Designing a minibinder against Xenopus GSK3-beta interaction protein

The target is GSK3-beta interaction protein from Xenopus tropicalis, with this sequence: MEVDYNPMDLPVNTVYEDESEFRDLEGTDVKDMCLEAEAIVNDVLFAVGNMFVSKTLPCAVDVAYINVEIKEGTRYCLELTDAGLRVAGYAFDHLAEGLCSQYHETVYSLLDSLSPAYREAFGNALLQRLEALKRDGQS

The binder is an 82-residue minibinder that starts as: SRERREEREERLKELLIEALEALVEEMPEDEEAKKEAEEAIRSRDLKKLISLAIKFVRRLQAAGKFSVIHRVARLLFFAKNQ

Co-folded model of the target and the binder:
Amino acid sequence: MEVDYNPMDLPVNTVYEDESEFRDLEGTDVKDMCLEAEAIVNDVLFAVGNMFVSKTLPCAVDVAYINVEIKEGTRYCLELTDAGLRVAGYAFDHLAEGLCSQYHETVYSLLDSLSPAYREAFGNALLQRLEALKRDGQS
Amino acid sequence: SRERREEREERLKELLIEALEALVEEMPEDEEAKKEAEEAIRSRDLKKLISLAIKFVRRLQAAGKFSVIHRVARLLFFAKNQ
Repeated sequence: MEVDYNPMDLPVNTVYEDESEFRDLEGTDVKDMCLEAEAIVNDVLFAVGNMFVSKTLPCAVDVAYINVEIKEGTRYCLELTDAGLRVAGYAFDHLAEGLCSQYHETVYSLLDSLSPAYREAFGNALLQRLEALKRDGQS
Repeated sequence: SRERREEREERLKELLIEALEALVEEMPEDEEAKKEAEEAIRSRDLKKLISLAIKFVRRLQAAGKFSVIHRVARLLFFAKNQ
């Protein structure tokens, strides 16, 4: 399975071994941005229109790219490094040259800044999960 | 089995208590909220903890306090990293 391949409907860490997975097994505590990008997508996908790790831009231990369409309809390409996340472009799989953008430490901070609908969707999802827990605990 | 279910419930109570403490800190001048949280925490009643968390999350979301909303959500539902 290719490192750049990101099937949203499959478990992201169940790829059968290839060279990129083998390199990850040989690593120590090195942070793998490609793996972190998949986890980030899974954390917030419910609160955006669409989101997935880029299949065509680099997906490596030191950098990964994430395409996102917020609920407002705007598309971004995000760069993930150990400095954090930043907007790197305004279309899927496209890096805007010379773009100077602020790094955010978390995907939450970045999406809060881009999308009022994200802010509302996240809180609403939390409430739905809590209401479900309440129902499961009722006699 | 039953022991695993009871362990998961105790873990959930611990997480809810931590969540309520974080939520209350965002309402520093609301003495009634502090009293409600202390009472719920002392009770360790799962239903009461959940109900109060819902109440506080609604209030803080309406007040635009999204940072604590994210922190609580991560604590309760993304706790695989904790």

The site is mostly helical. Target Phe122, Leu126, Leu127, Leu130 and Leu133 form a hydrophobic stripe, with target Asp43, Phe46, Tyr108, Asp112 and Tyr118 nearby, and the binder meets it mainly through helices 3 and 4. Every structure and outcome here comes from computational prediction, with no lab measurement. Each candidate makes two replacements in the parent sequence, meaning the best binder so far, and they carry forward only if it improves.

1. The candidate is p.Ile69Val/p.Ala79Pro, and its predicted binding is weaker than the parent's. Val69 in binder helix 4 only grazes target Gly123 and Leu126, while Pro79 in the following loop finds no lasting partner. Binder Gln61 and His70 lose hydrogen bonds to target Asn124 and Tyr118, respectively, so the cost may be indirect.

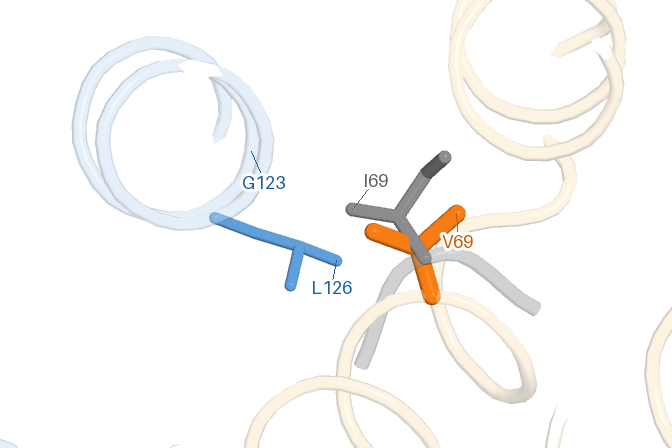
p.Ile69Val beside target Gly123 and Leu126, with the old side chain gray, the new one orange and target residues blue. Dashes in these pictures mark polar contacts in a single prediction; some don't hold up in repeat predictions, and the text doesn't count them.

2. When p.Leu12Lys/p.Arg58Glu is modeled, the complex is about as stable as before. In helix 3, Glu58 gives up the salt bridge to target Glu131 but still rests against target Leu127. In helix 1, Lys12 keeps leucine's contact with target Leu133, plausibly through its hydrocarbon stem. The binder shifts, and new contacts elsewhere may compensate.

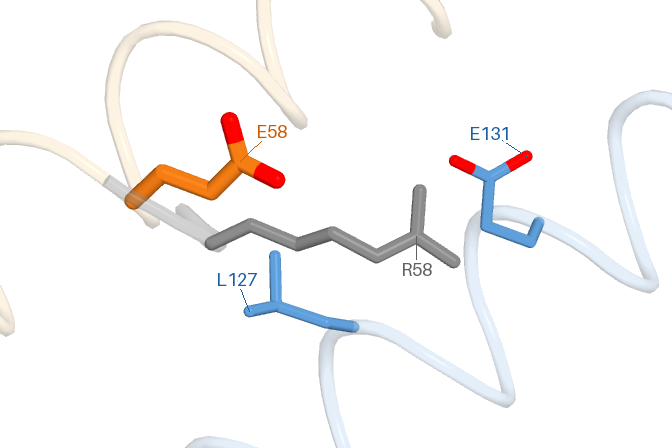
p.Arg58Glu with target Leu127 and Glu131.

3. Once p.Phe78Asn/p.Ala79Pro is in place, the binder is predicted to hold much as before. Its loop residue Phe78 only brushes target Asp43, Phe46 and Phe122 in the parent, and neither new residue makes a steady contact. There seems to be little packing to lose.

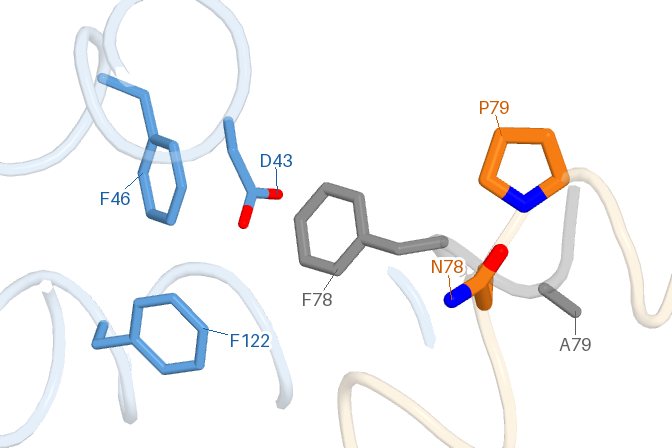
p.Phe78Asn/p.Ala79Pro with target Asp43, Phe46 and Phe122.

4. Predicted binding strength for p.Ile54Tyr/p.Val57Met is far lower than for the parent sequence. In the parent's helix 3, Ile54 lies against target Leu130 and Glu131, and Val57 against target Leu126 and Leu127. Larger side chains may crowd this face, but the candidate cannot be placed reliably enough to check.

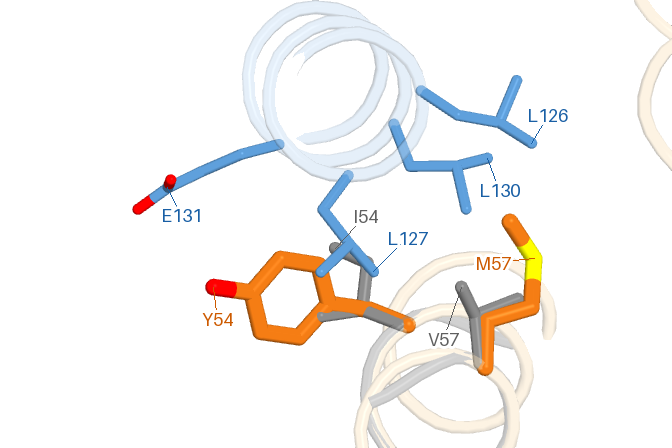
p.Ile54Tyr/p.Val57Met with target Leu126, Leu127, Leu130 and Glu131, the old binder overlaid on the new pose.

5. For p.Ser51Trp/p.His70Lys, computed binding is weaker than the parent's. His70 in helix 4 nestles among target Tyr108, Tyr118 and Phe122 and hydrogen-bonds to target Asp112 and Tyr118. Lysine forms a salt bridge with that aspartate but loses both tyrosines, suggesting that charge cannot stand in for the ring. Binder Trp51 also trades a hydrogen bond to target Lys134 for packing, and the pose moves.

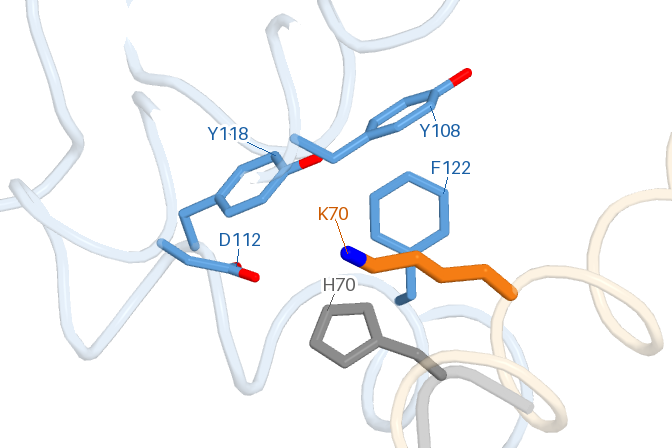
p.His70Lys with target Tyr108, Asp112, Tyr118 and Phe122.

6. Modeling p.Ala53Phe/p.His70Trp gives a greatly destabilized complex, with no trustworthy arrangement. In the parent, Ala53 in helix 3 just reaches target Leu130. Phenylalanine may not fit there, or tryptophan may be too large for histidine's aromatic niche.

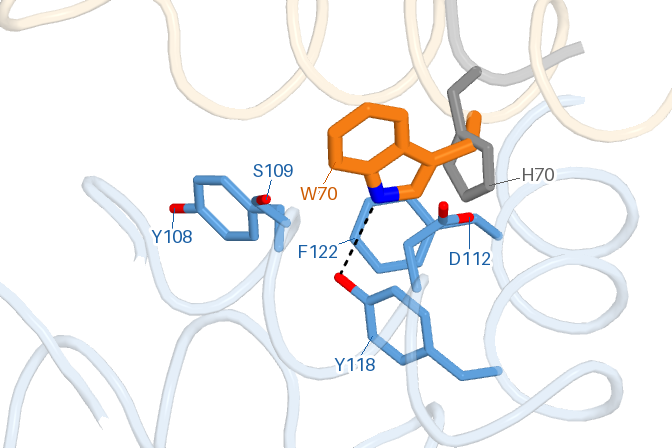
p.His70Trp with target Tyr108, Ser109, Asp112, Tyr118 and Phe122.

7. With p.Ile50Trp/p.Ala73Phe, the binder is expected to bind more loosely. Trp50 in helix 3 keeps target Leu133 and Lys134, and Phe73 in helix 4 adds target Phe46 and Ala125 to alanine's partners, Phe122 and Leu126. However, the binder shifts, losing its Ile54 packing and Arg58 salt bridge. The extra bulk may lever helix 3 out of position.

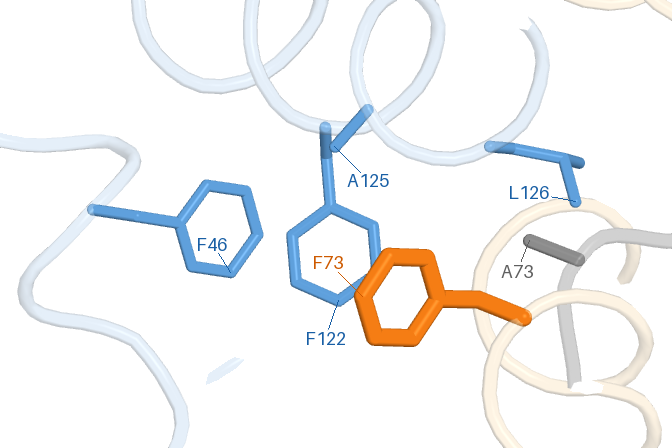
p.Ala73Phe with target Phe46, Phe122, Ala125 and Leu126.

8. Modeled affinity for p.Val57Trp/p.Phe77Gln seems level with the parent's. Binder Trp57 retains valine's contacts and hydrogen-bonds to the backbone of target Gly123. In the loop, Gln77 leaves the hydrophobic stripe to hydrogen-bond with target Asp43 and Tyr108. The pose changes and binder His70 loses packing on both target tyrosines, so gains and losses may cancel.

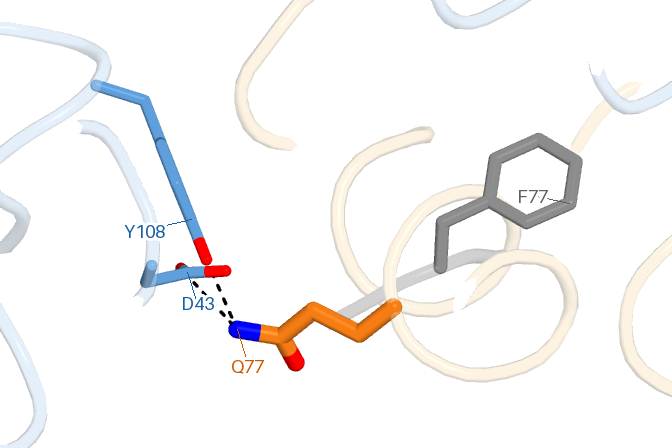
p.Phe77Gln with target Asp43 and Tyr108, the old binder overlaid on the new pose.

9. Here the candidate is p.Lys47Thr/p.Phe77Glu, and its predicted binding is stronger than the parent's. Thr47 in helix 3 largely withdraws from target Gln138, and Glu77 abandons phenylalanine's contacts with target Leu126, Arg129, Leu130 and Leu133. Binder Ile50 picks up target Leu130, but the contacts do not really explain the gain. Both replacements carry forward.

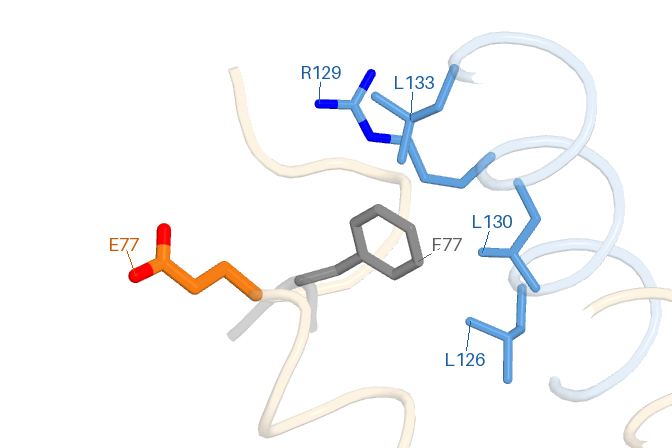
p.Phe77Glu with target Leu126, Arg129, Leu130 and Leu133.

10. When p.Gln61Met/p.Phe66Trp is modeled, the complex is stabilized. Met61 in helix 3 keeps target Gly123 and adds target Leu127, a natural partner for a flexible nonpolar chain. Trp66 in helix 4 loses target Asp112 but stays on target Arg119, where a broader ring may suit the arginine. Either could be responsible, and both join the parent sequence.

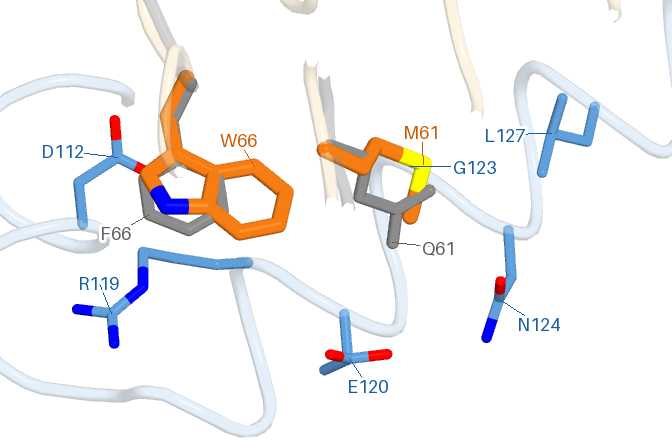
p.Gln61Met/p.Phe66Trp with target Asp112, Arg119, Glu120, Gly123, Asn124 and Leu127, the old binder overlaid on the new pose.

11. Once p.Ile69Val/p.Ala73Gly is introduced, predicted binding loosens. Binder Val69 now meets target Phe122, but Gly73 lacks the methyl group that sits on target Phe122 and Leu126, and binder His70 loses its hydrogen bond to target Asp112. Glycine may both leave a gap and make helix 4 less stable.

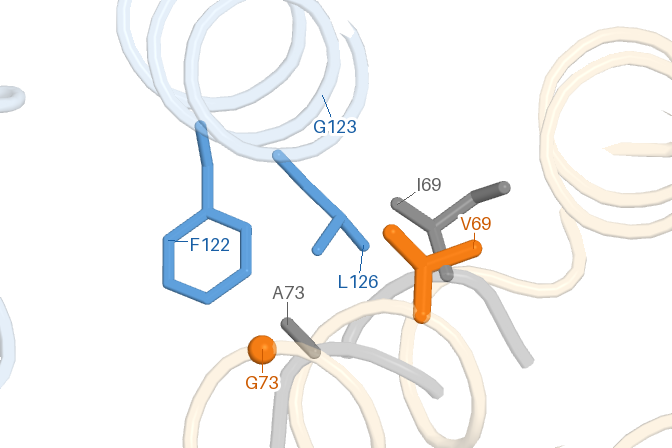
p.Ile69Val/p.Ala73Gly with target Phe122, Gly123 and Leu126.

12. Computed binding strength for p.Ala53Ser/p.Ala79Pro is higher than for the parent sequence. Binder Ser53, like alanine, only skims target Leu130. Binder Pro79 now rests on target Phe46, and its neighbor Phe78 gains target Phe122. Proline may hold the loop in a useful shape, though its lack of contact in candidates 1 and 3 suggests this depends on context. Both replacements are kept.

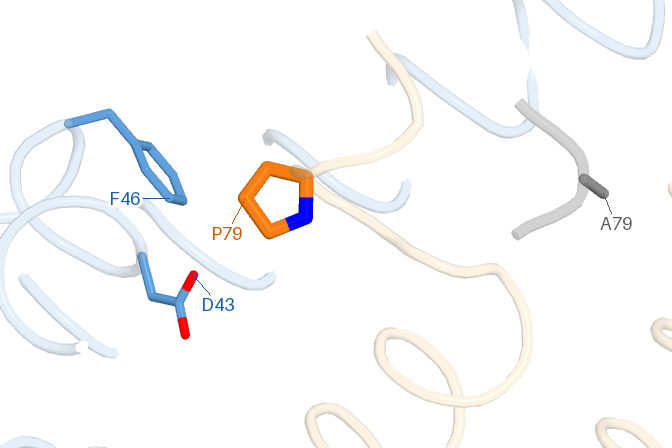
p.Ala79Pro with target Asp43 and Phe46, the old binder overlaid on the new pose.

13. For p.Thr47Leu/p.Phe78Asn, predicted binding is slightly weaker than the parent's. Unlike in candidate 3, binder Phe78 has plenty to lose: target Phe46, Phe122, Ala125, Leu126 and Arg129, none of which the small, polar asparagine holds. Binder Leu47 gains packing against target Lys134, Gly137 and Gln138, perhaps softening the loss.

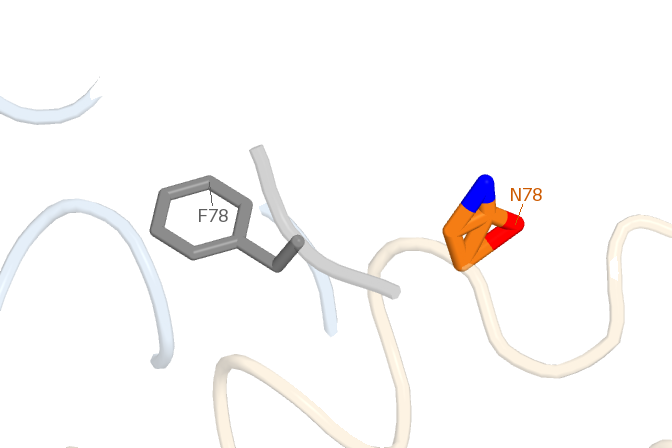
p.Phe78Asn, the old binder overlaid on the new pose, with no target residue near enough to draw.

14. Modeling p.His70Gln/p.Leu76Phe leaves the complex strongly destabilized. Binder Gln70 keeps all of histidine's partners, while Phe76 in helix 4 meets target Leu126 and hydrogen-bonds through its backbone to target Arg129. These local contacts do not explain the drop. Losses elsewhere may contribute, including binder Phe78's packing on target Phe122 and binder Ser51's hydrogen bond to target Lys134.

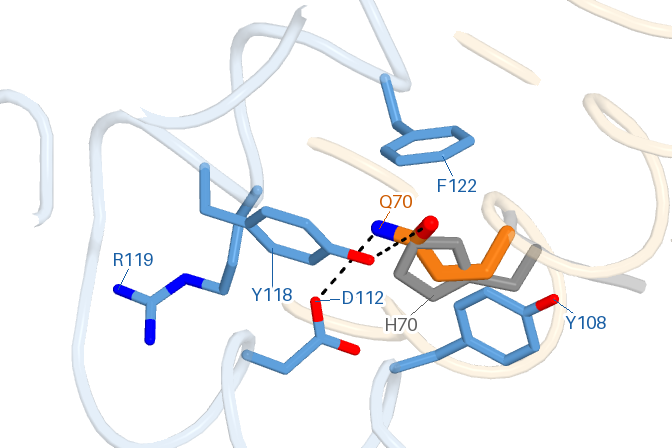
p.His70Gln with target Tyr108, Asp112, Tyr118, Arg119 and Phe122.

15. With p.Met61Gln/p.Pro79Ala, which restores two starting residues, the binder is expected to hold less tightly. Its Gln61 loses target Leu127 and its Ala79 loses target Phe46. Binder Phe78 also comes off target Phe122, Ala125 and Leu126, consistent with proline positioning that ring, though the two reversions cannot be separated.

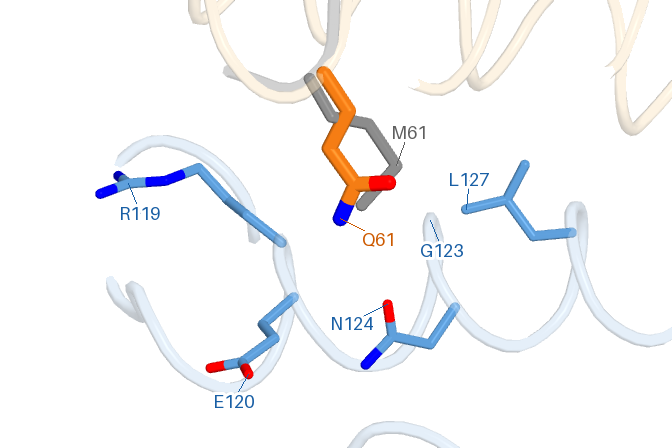
p.Met61Gln with target Arg119, Glu120, Gly123, Asn124 and Leu127.

16. Predicted affinity for p.Ile54Arg/p.Val57Trp is far below the parent's, and no dependable pose emerges. Since Trp57 is tolerated in candidate 8, suspicion falls on binder Arg54, which puts a long, charged chain where isoleucine meets target Leu130. The backgrounds differ, however, so this remains an inference.

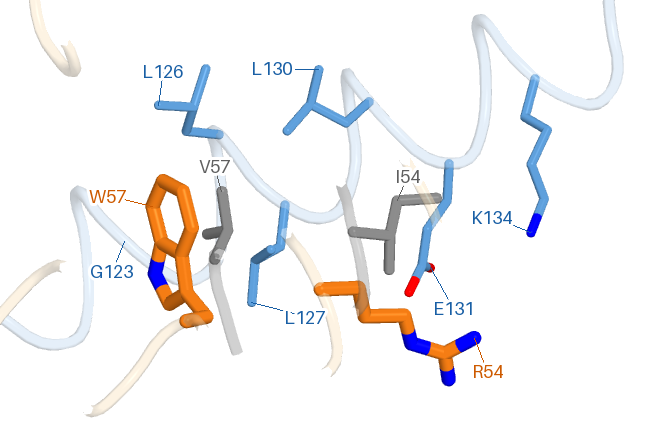
p.Ile54Arg/p.Val57Trp with target Gly123, Leu126, Leu127, Leu130, Glu131 and Lys134.

17. The candidate is p.Trp66Phe/p.Arg74Pro, and its computed binding is weaker than the parent's. Binder Phe66 still lies on target Arg119, and Pro74 forfeits only a glancing contact with target Tyr108. Proline lacks a backbone amide hydrogen and may distort helix 4, which would fit binder His70 losing its hydrogen bond to target Asp112 and binder Phe78 losing some packing.

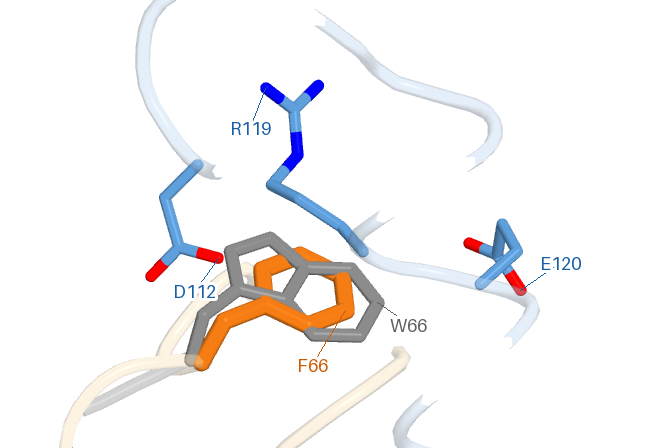
p.Trp66Phe with target Asp112, Arg119 and Glu120.

18. When p.Val57Lys/p.Phe78Trp is modeled, the complex is severely destabilized and the binder's position becomes uncertain. Lysine would bring a charge against target Leu126 and Leu127, while tryptophan may overfill the space around target Phe46 and Phe122. Either or both could be the cause.

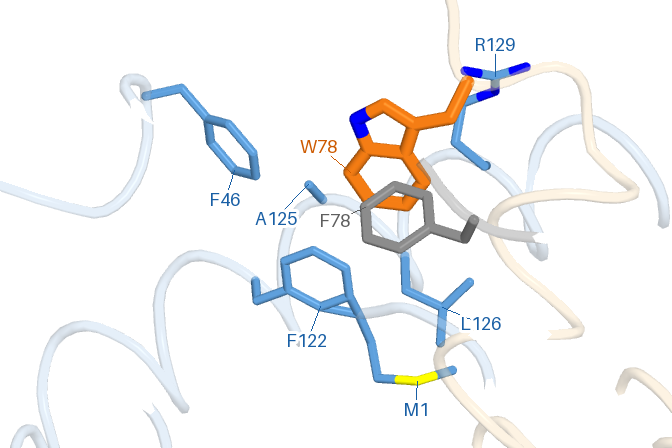
p.Phe78Trp with target Met1, Phe46, Phe122, Ala125, Leu126 and Arg129, the old binder overlaid on the new pose.

19. Once p.Met61Asn/p.Arg74Ala is in place, the binder is predicted to bind about as before. Its Asn61 no longer reaches target Leu127, its Ala74 has no stable partner, and its Arg58 salt bridge is lost. New packing of binder Val57 and Leu76 on target Leu130 may make up the difference. The parent sequence stands.

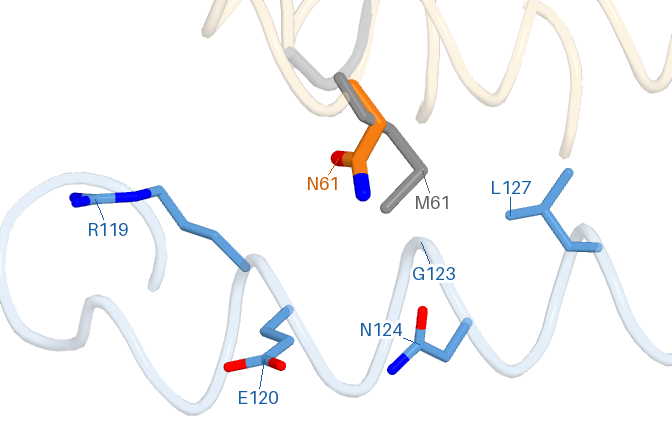
p.Met61Asn with target Arg119, Glu120, Gly123, Asn124 and Leu127.

The best design overall is candidate 12, carrying p.Lys47Thr/p.Ala53Ser/p.Gln61Met/p.Phe66Trp/p.Phe77Glu/p.Ala79Pro. It has a confidently modeled interface and is predicted to bind far better than the start. Its sequence is: SRERREEREERLKELLIEALEALVEEMPEDEEAKKEAEEAIRSRDLTKLISLSIKFVRRLMAAGKWSVIHRVARLLEFPKNQ

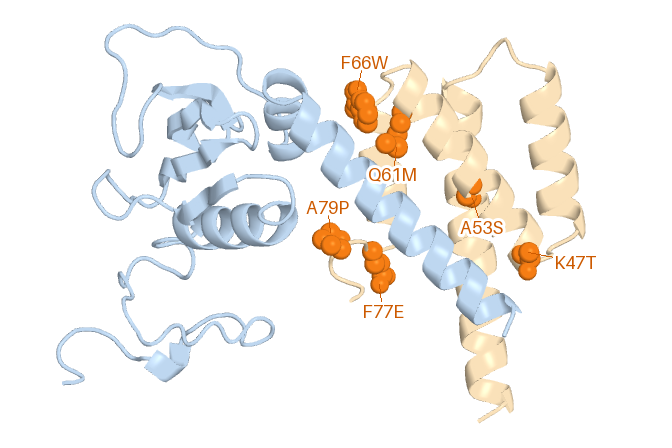
The whole final complex, with the target pale blue, the binder pale orange and side chains that differ from the start as orange spheres.

So what does this target want? The predictions favor moderately sized aliphatic side chains along its leucine stripe: binder Ile50, Ile54 and Val57, supported by Leu12, Val72 and a small Ala73. At the edge, binder Ser51 and Arg58 supply polar partners for target Lys134 and Glu131, though the salt bridge appears dispensable. Binder Met61 and Trp66 are favored as a pair, with some latitude at 61.

They also favor histidine at binder position 70, where a compact polar ring can sit among the target's aromatics and bond to its Asp112. In the binder loop, they favor Phe78 followed by Pro79 against target Phe46, while position 77 need not be hydrophobic.

Because replacements come in pairs, the warnings are tentative. The predictions argue against replacing binder His70, and against bulk or charge at 54, lysine at 57, phenylalanine at 53, 73 or 76, valine at 69, and glycine or proline within helix 4. Extra contacts from a larger side chain are favored only if the rest of the interface stays seated.